# Editing a minibinder against allophycocyanin-B

The site on allophycocyanin-B considered here mixes exposed aliphatic and aromatic side chains with charged and polar ones, spread over several helices and their connecting loops. A binder has to cover the nonpolar surface without crowding it or leaving buried polar groups unpaired. The starting design was an 83-residue, three-helix minibinder that faced the target mainly with helices 1 and 3. All structures and effects on binding below are estimates from structure prediction, not measurements.

Target sequence: MRDVLSGVSNMSVISQVLLKADDELRYPTTGELQTISDFFQTGEQRLRIATTLAENEKRIVEQASKQLWQKRPDFISPGGNAYGQKQRALCLRDYGWYMRLITYGILAGDKDPIERTGIIGVREMYNSLGVPMTGMAEAMRCLKDASLALLSTEDAEVAAPYFDYIIQEMS

Starting binder sequence: DEIAEVVRKARELVDEFFTEGLLQSENPKEAAEVAEEFAEIIDELIKETPDEEFRKLLKGLLGYVKGIAPFFNKLAEKEKKKR

Predicted complex (target, then binder):
């Protein structure tokens, strides 16, 4: 089933404008250039968000896994896929990988990199985190909550759609 | 052809940087090197762009790409300390 969220494009505004102008053998119009300029005006904010998440990655991942294991203690109990210190360390590593993927999406202003790479990452997280597919949305919600807690309200509003995209795809 | 040339180059740079340059980088050091390389390419494209408004857009892109390189360099330092 295709994503029915109209207006949420897999291709960045920059790519869309440049592709159309290239196809029509012209420079972008003033309105098109303003749309791209609006994106660049958020660039300092996007870099700030990415820097905050990267500098606090260990703290975020530890908080997210703690919350996940509190919600689903069966994952880390005997017989659970994340049972044992080694398996929990792999879970933390895989959370870190998702953080990097989301950060790249925020920097690009585009969910397409997350979509293409996220399919592979979901399967690896499923295999490594010890969560079944039915628990993956909860895992990503825990990651979102721990991440956004470190951001201002304004920055959290910019970052949230990238987490929400992954949560939605896993639900 | 001259107009299409500059616009096409810009489109290819944006697509290559955000989809192949960053996504296919195996570590933050490679990503920083890619960002620095693309900044140089964008700087050259600015010199080839006669349209003032499009040149302003390219300068915005240059500034953004230049801001990304320090982020990846910092992340590369964290990765080395983990090893």
């Amino acid at each position: 089933m295709r994503d029915v969220l109209s207006g949420v494009s897999n291709m960045s505004v920059i790519s869309q404008v440049l592709l159309k102008a290239d196809d029509e053998l012209r420079y972008p119009t003033t309105g098109e250039l303003q749309t791209i300029s609006d994106f660049f005006q958020t660039g300092e904010q996007r870099l700030r968000i990415a820097t905050t998440l990267a500098e606090n990655e260990k703290r975020i991942v530890e908080q997210a896994s703690k919350q996940l294991w509190q919600k689903r203690p069966d994952f880390i109990s005997p017989g659970g896929n994340a049972y044992g210190q080694k398996q929990r360390a792999l879970c933390l590593r895989d959370y870190g990988w998702y953080m990097r993927l989301i950060t790249y999406g925020i920097l690009a202003g585009d969910k397409d990199p997350i979509e293409r790479t996220g399919i592979i990452g979901v399967r690896e997280m499923y295999n490594s985190l010890g969560v079944p597919m039915t628990g993956m949305a909860e895992a990503m919600r825990c990651l979102k909550d721990a991440s956004l807690a470190l951001l201002s309200t304004e920055d959290a509003e910019v970052a949230a759609p990238y987490f929400d995209y992954i949560i939605q795809e896993m639900s | 052809d001259e107009i299409a040339e500059v616009v096409r180059k810009a489109r290819e740079l944006v697509d290559e940087f955000f989809t192949e340059g960053l996504l296919q980088s195996e570590n933050p050091k490679e990503a920083a090197e890619v960002a620095e390389e693309f900044a140089e390419i964008i700087d050259e494209l600015i010199k080839e762009t006669p349209d003032e408004e499009f040149r302003k857009l390219l300068k915005g892109l240059l500034g953004y790409v230049k801001g990304i390189a320090p982020f990846f360099n910092k992340l590369a330092e964290k990765e080395k300390k983990k090893r």

Each round modified the best design so far and was compared with it. Edits always refer to the binder, and residues of the target are identified as such.

## Round 1: I3A

With I3A, the binder was predicted to outperform the starting design by a wide margin. Position 3, at the start of helix 1, lay against target loop residues R26 and Y27, and alanine retained both contacts. Farther along the helix, binder V7 gained target L18, V14 gained target S15 and F18 gained target M11, while binder F71 lost target T51. Removing a bulky, branched side chain may have let helix 1 settle more closely along the target. I3A was carried forward.

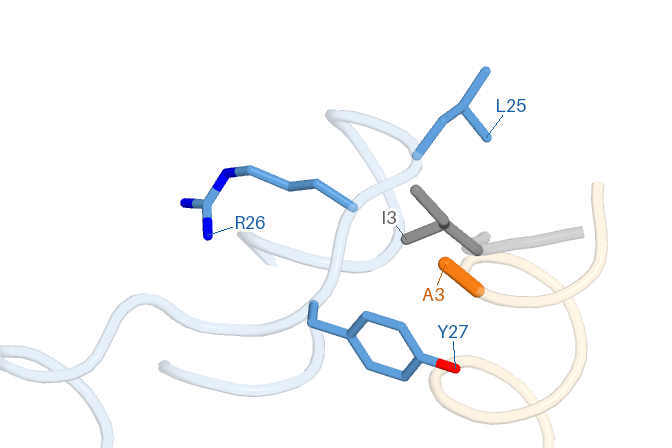
I3A beside target L25, R26 and Y27, with the old side chain in gray, the new one in orange and target residues in blue. Each close-up shows one of several predicted models, with close polar atoms joined by dashes; some don't hold up in repeat predictions, and the text doesn't count them.

## Round 2: L23M, P28Q, E53Y and K78H

This variant was expected to bind far less avidly than the best design so far. Before the edits, binder L23 in helix 1 had rested on target Y104, L107 and A108, and P28 in helix 2 on target R100. In helix 3, E53 had hydrogen-bonded to target T30, and K78 to the backbone of target E55. The variant could not be placed reliably on the target, so its contacts were unknown and no single edit could be blamed. It was discarded.

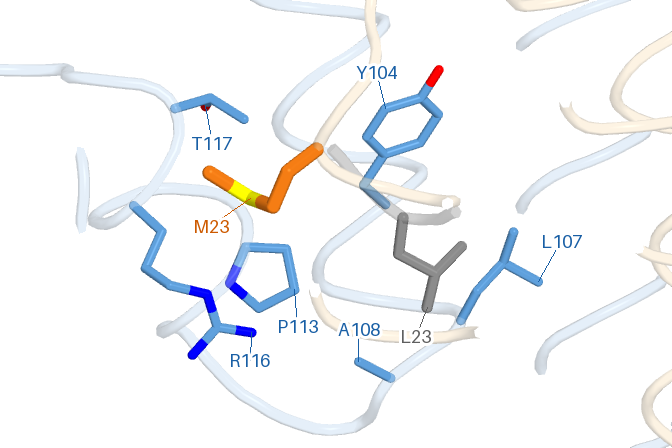
L23M near target Y104, L107, A108 and P113, with the variant laid onto the earlier design's pose.

## Round 3: Q24R, T49R, F72V and K78R

Computationally, the binder carrying these edits compared very unfavorably with the best design so far. Binder Q24 in helix 1 had contacted target R116, and loop residue T49 had grazed target Y27. In helix 3, F72 had lain against target Y104, and K78 against target E55. Again, no dependable binding mode emerged. An arginine next to target R116 and the loss of an aromatic partner for target Y104 were plausible liabilities, but neither was tested alone. The edits were dropped.

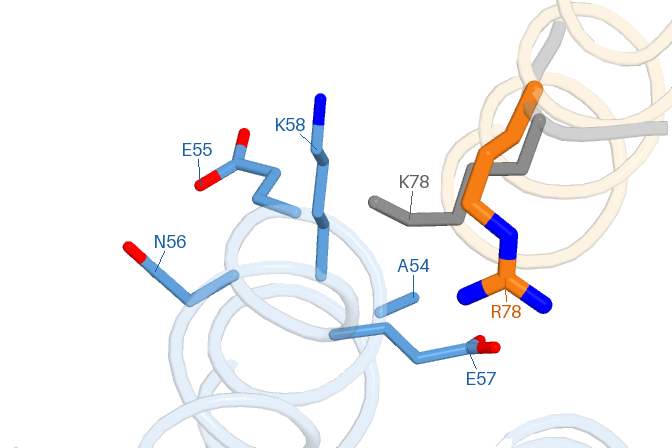
K78R near target A54, E55 and E57, with the variant laid onto the earlier design's pose.

## Round 4: T19L

Between T19L and the best design so far, the predicted advantage went to the existing design. Binder T19 in helix 1 had only brushed target R116, and leucine found no consistent partner. Helix 3 also lost contacts: binder E53 with target T30, Y64 with target R46 and K74 with target E55. In this background, the added nonpolar surface apparently brought nothing to offset those losses. The edit was not kept in this round.

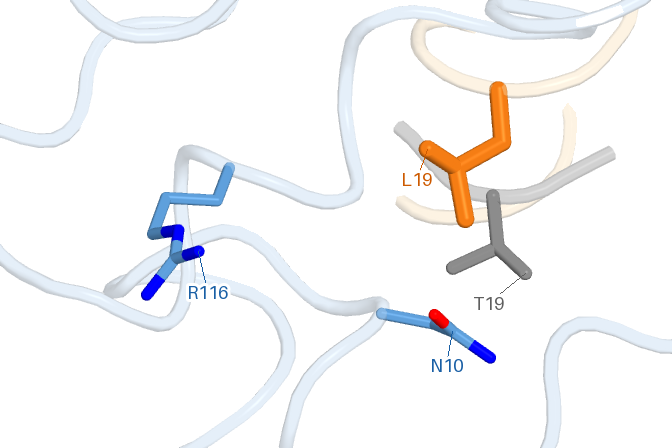
T19L with target N10 and R116.

## Round 5: D51S, E53M, L61I and L75Q

With these edits present, the binder's modelled hold loosened greatly. Serine at loop position 51 still met target Y27. In helix 3, M53 exchanged the hydrogen bond to target T30 for contact with target L33, I61 kept target F40 and added target I14, and Q75 retained only a glancing contact with target A54. Helix 1 lost several contacts, including binder A3 with target R26 and F18 with target M11. The new nonpolar contacts may not have repaid the lost hydrogen bond and the weaker seating of helix 1. The set was rejected.

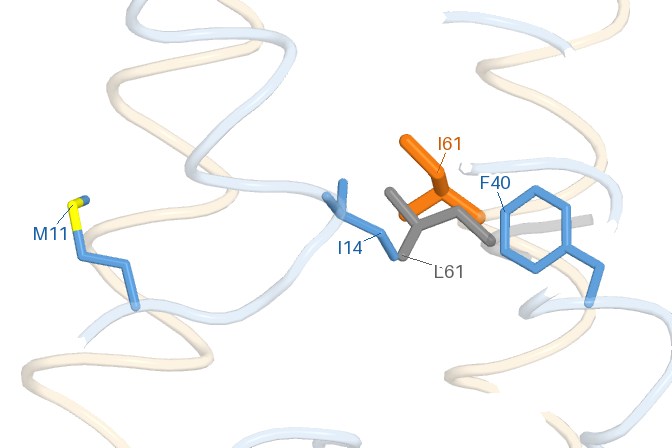
L61I with target M11, I14 and F40.

## Round 6: A10L, R11F, Q24F and S25T

On assessment, this binder was predicted to fall far short of the best design so far. In helix 1, binder L10 made fuller contact with target L18, and F11 spread over target M11, S15, L18 and L19. Phenylalanine, however, could not replace the salt bridge from binder R11 to target D22. Binder F24 gave up target R116, and loop residue T25 lost the backbone hydrogen bond to target Y104, which both new residues merely skimmed. Trading polar pairings for nonpolar bulk was a possible cause, and none of the edits was kept.

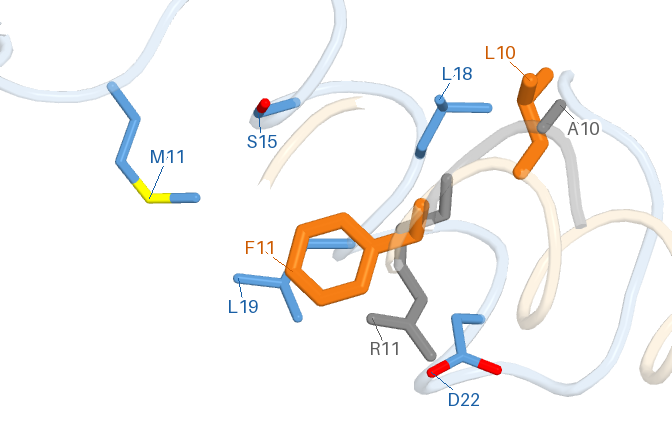
R11F and A10L with target M11, S15, L18, L19 and D22.

## Round 7: F18Y, E26R, D51N and E79P

The variant was likely to bind much less avidly than the best design so far. It did gain hydrogen bonds, from binder Y18 in helix 1 to target D110 and D112, and from loop residue R26 to the backbone of target T117. Binder N51 stayed against target Y27. However, E79P removed a salt bridge to target R100 and put proline, which lacks a backbone amide hydrogen, into helix 3. Binder L23 also left target Y104 and L107. The added hydrogen bonds were evidently not enough, and the set was discarded.

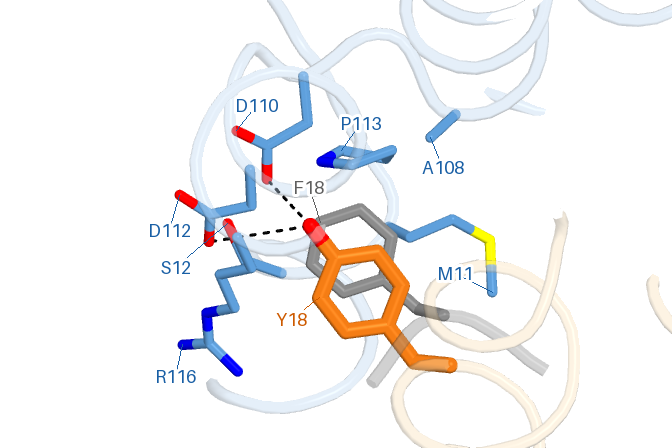
F18Y near target M11, D110 and D112.

## Round 8: L23P

In the computation, L23P bound far less favorably than the best design so far. At the end of helix 1, proline kept target Y104 but exchanged target L107 and A108 for P113 and T117. Binder D15 lost its hydrogen bond to target S15 and paired with target R116, which also brought it close to the like charge of target D112. Binder V7 lost target L18 as well. These changes suggested that, in this background, proline displaced helix 1. The edit was set aside.

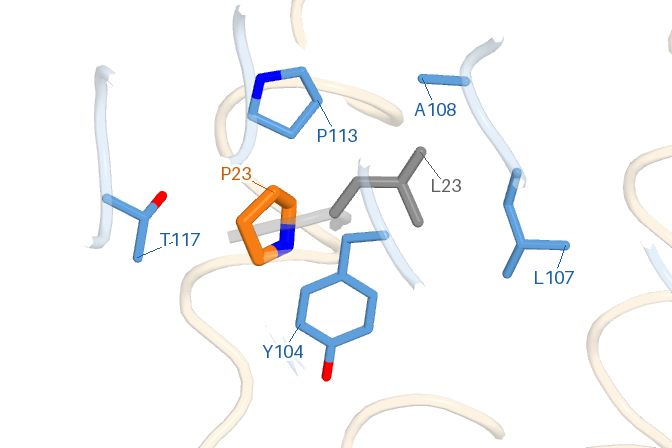
L23P with target Y104, L107, A108, P113 and T117.

## Round 9: V6A, V7T, T19L and L57M

Against the best design so far, the predicted advantage lay with the variant. In helix 1, binder A6 reached target Y27, which valine had not consistently done. Binder T7 lost target L18 and Y27 but kept A21 and D22 and hydrogen-bonded to the backbone of target R26, a bond unavailable to the valine side chain. Binder L19, without a partner in round 4, now met target R2 and P113. In helix 3, M57 kept target L33 and I36 but lost F40. The new hydrogen bond was a plausible contributor, though its effect was not isolated. All four edits were carried forward.

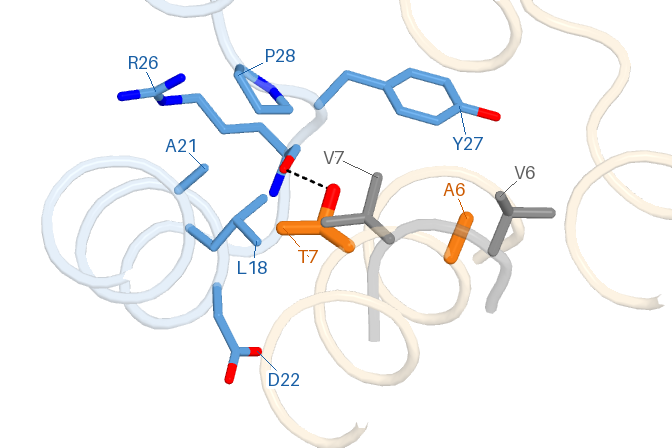
V7T and V6A near target A21, D22, R26 and Y27.

## Round 10: L23P and L62K

With both edits in place, the binder's hold was predicted to tighten. Binder L23 had by then retained only target P113, and proline kept that contact while adding target Y104. Position 62 in helix 3 had no consistent target contact as leucine or lysine, and binder F54 gained target L18. Unlike in round 8, leucine 23 had no contacts with target L107 or A108 to surrender, which may explain the reversal, although L62K could also have contributed. Both edits were retained.

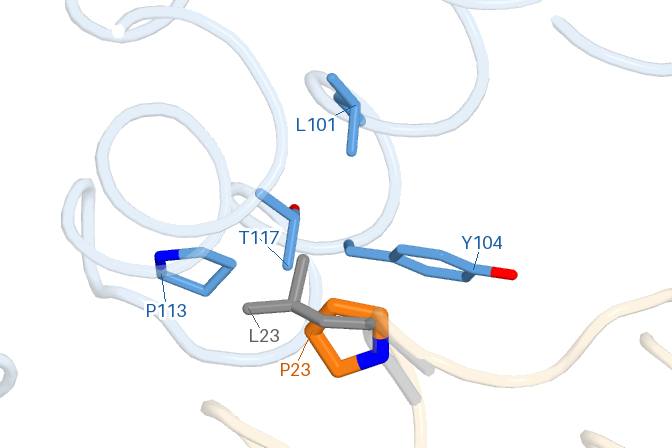
L23P with target L101, Y104, P113 and T117.

## Round 11: L22H

Assessment of L22H gave a binder predicted to perform far below the best design so far. Binder L22 in helix 1 had lightly touched target Y104, whereas histidine grazed target T117. Binder L19 gained a backbone hydrogen bond to target R116 but lost target D112 and P113, and D15 lost a salt bridge to target R2. Despite its slight contact, leucine may have supported the local shape of the binder in a way that a polar ring could not. The edit was rejected.

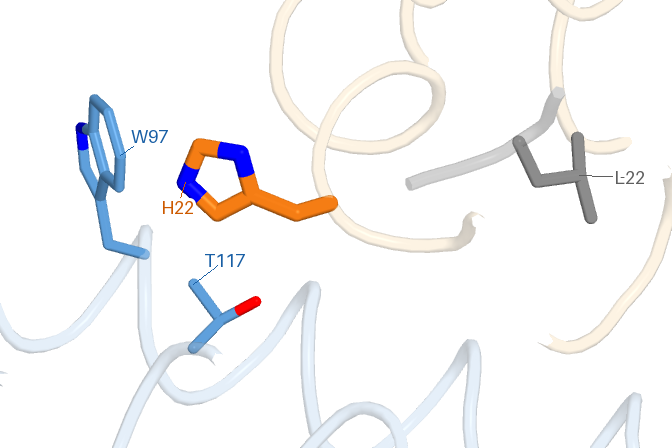
L22H near target W97 and T117, with the old binder laid onto the new pose.

## Round 12: G21K and N27T

This variant was expected to bind about as well as the best design so far. Position 21 in helix 1 had no lasting target contact before or after, and threonine at loop position 27 gave up only a marginal contact with target R100. The salt bridge from binder D15 to target R2 disappeared here too, suggesting that it mattered little. The edits were not adopted.

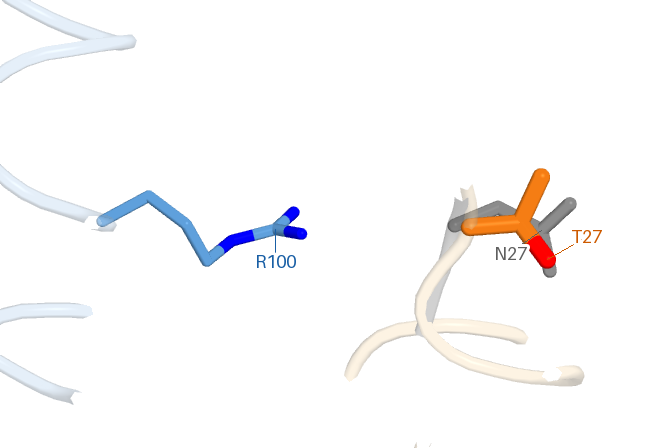
N27T with target R100.

## Round 13: R11M and N27A

Computationally, this binder compared unfavorably with the best design so far. Methionine at position 11 in helix 1 preserved the contacts with target L18, L19 and D22, but not the salt bridge to D22. Binder A27 skimmed target R100 as asparagine had, and P23 lost target P113. Since position 27 had tolerated a change in round 12, the missing salt bridge was the likelier cause, consistent with round 6. Neither edit was kept.

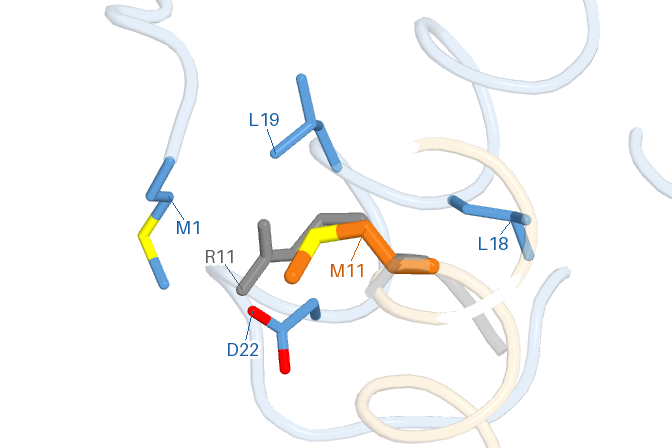
R11M with target M1, L18, L19 and D22.

## Round 14: N73K

N73K and the best design so far tied in predicted binding. Neither asparagine nor lysine at this helix 3 position made consistent contact with the target, so the added charge presumably faced solvent. The edit was not carried forward.

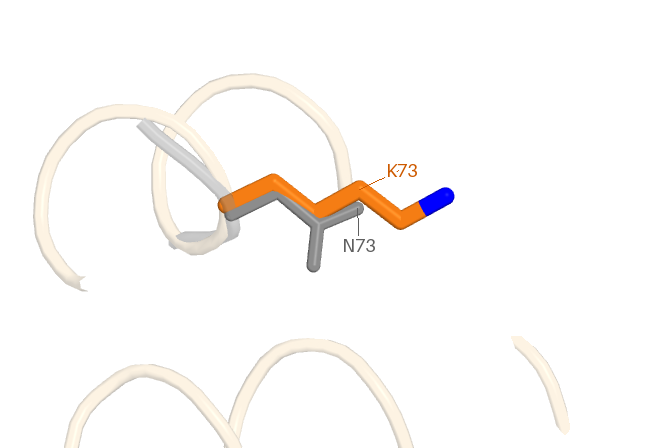
N73K, with no target residue close enough to be drawn.

## Round 15: A35S, P50S, P70E and F71V

Given these edits, the binder's modelled hold tightened. Binder S35 in helix 2, S50 in the loop and E70 in helix 3 had no regular target partners, and the old P50 had only grazed target Y27. In helix 3, V71 kept target L47 and T51 but released A50, A54 and T103. Binder Y64 and I68 both gained target L47, and E2 hydrogen-bonded to target Y27. A smaller residue 71 and the removal of a mid-helix proline may have seated helix 3 better, but their effects were not separable. The set was retained.

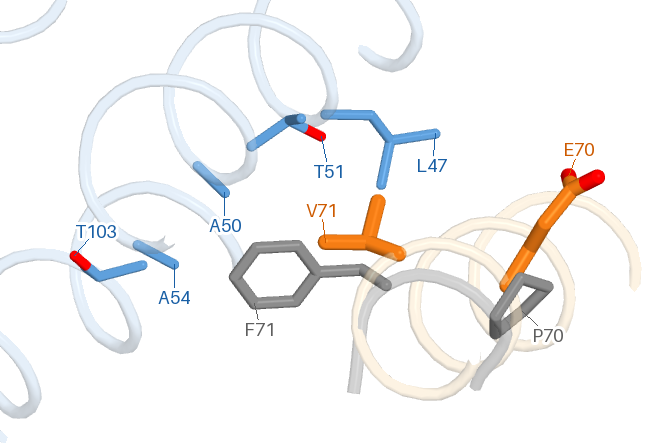
F71V and P70E near target L47, A50, T51, A54 and T103.

## The final design

The round 15 variant was the best overall, with a confidently modelled interface and far better predicted binding than the start. It carried I3A, V6A, V7T, T19L, L23P, A35S, P50S, L57M, L62K, P70E and F71V.

Final binder sequence: DEAAEATRKARELVDEFFLEGLPQSENPKEAAEVSEEFAEIIDELIKETSDEEFRKMLKGLKGYVKGIAEVFNKLAEKEKKKR

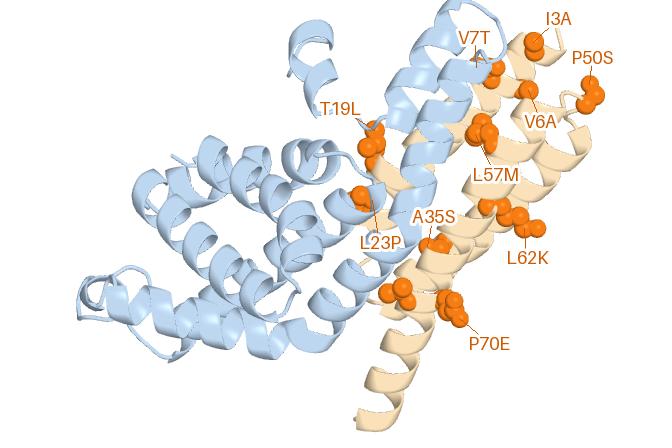
The final complex, with the target in pale blue, the binder in pale orange and side chains that differ from the start as orange spheres.

## What the target asks of a binder

Along helix 1, the predictions favored a small residue at position 3 against target R26 and Y27, the only gain traced to a single edit. They also favored designs with threonine at 7 for the backbone of target R26, arginine at 11 for target D22, and leucine at 22 beside target Y104. Binder V14 and F18 covered target I14, L18 and A108, while D15 hydrogen-bonded to target S15.

Along helix 3, the favored design used aromatic and aliphatic side chains: F54 on target Y27 and P28, M57 on target L33 and I36, L61 on target F40, and Y64, I68, V71 and F72 across target L47, T51, Y104 and L107. Polar partners flanked this strip, with binder E53 at target T30 and K78 at target E55.

The predictions argued against isoleucine at binder position 3, histidine at 22, and sets of edits that traded the pairings with target D22 or T30 for nonpolar contact. Leucine at 19 and proline at 23 were disfavored alone and succeeded only alongside other edits, so their value appeared to depend on the surrounding sequence.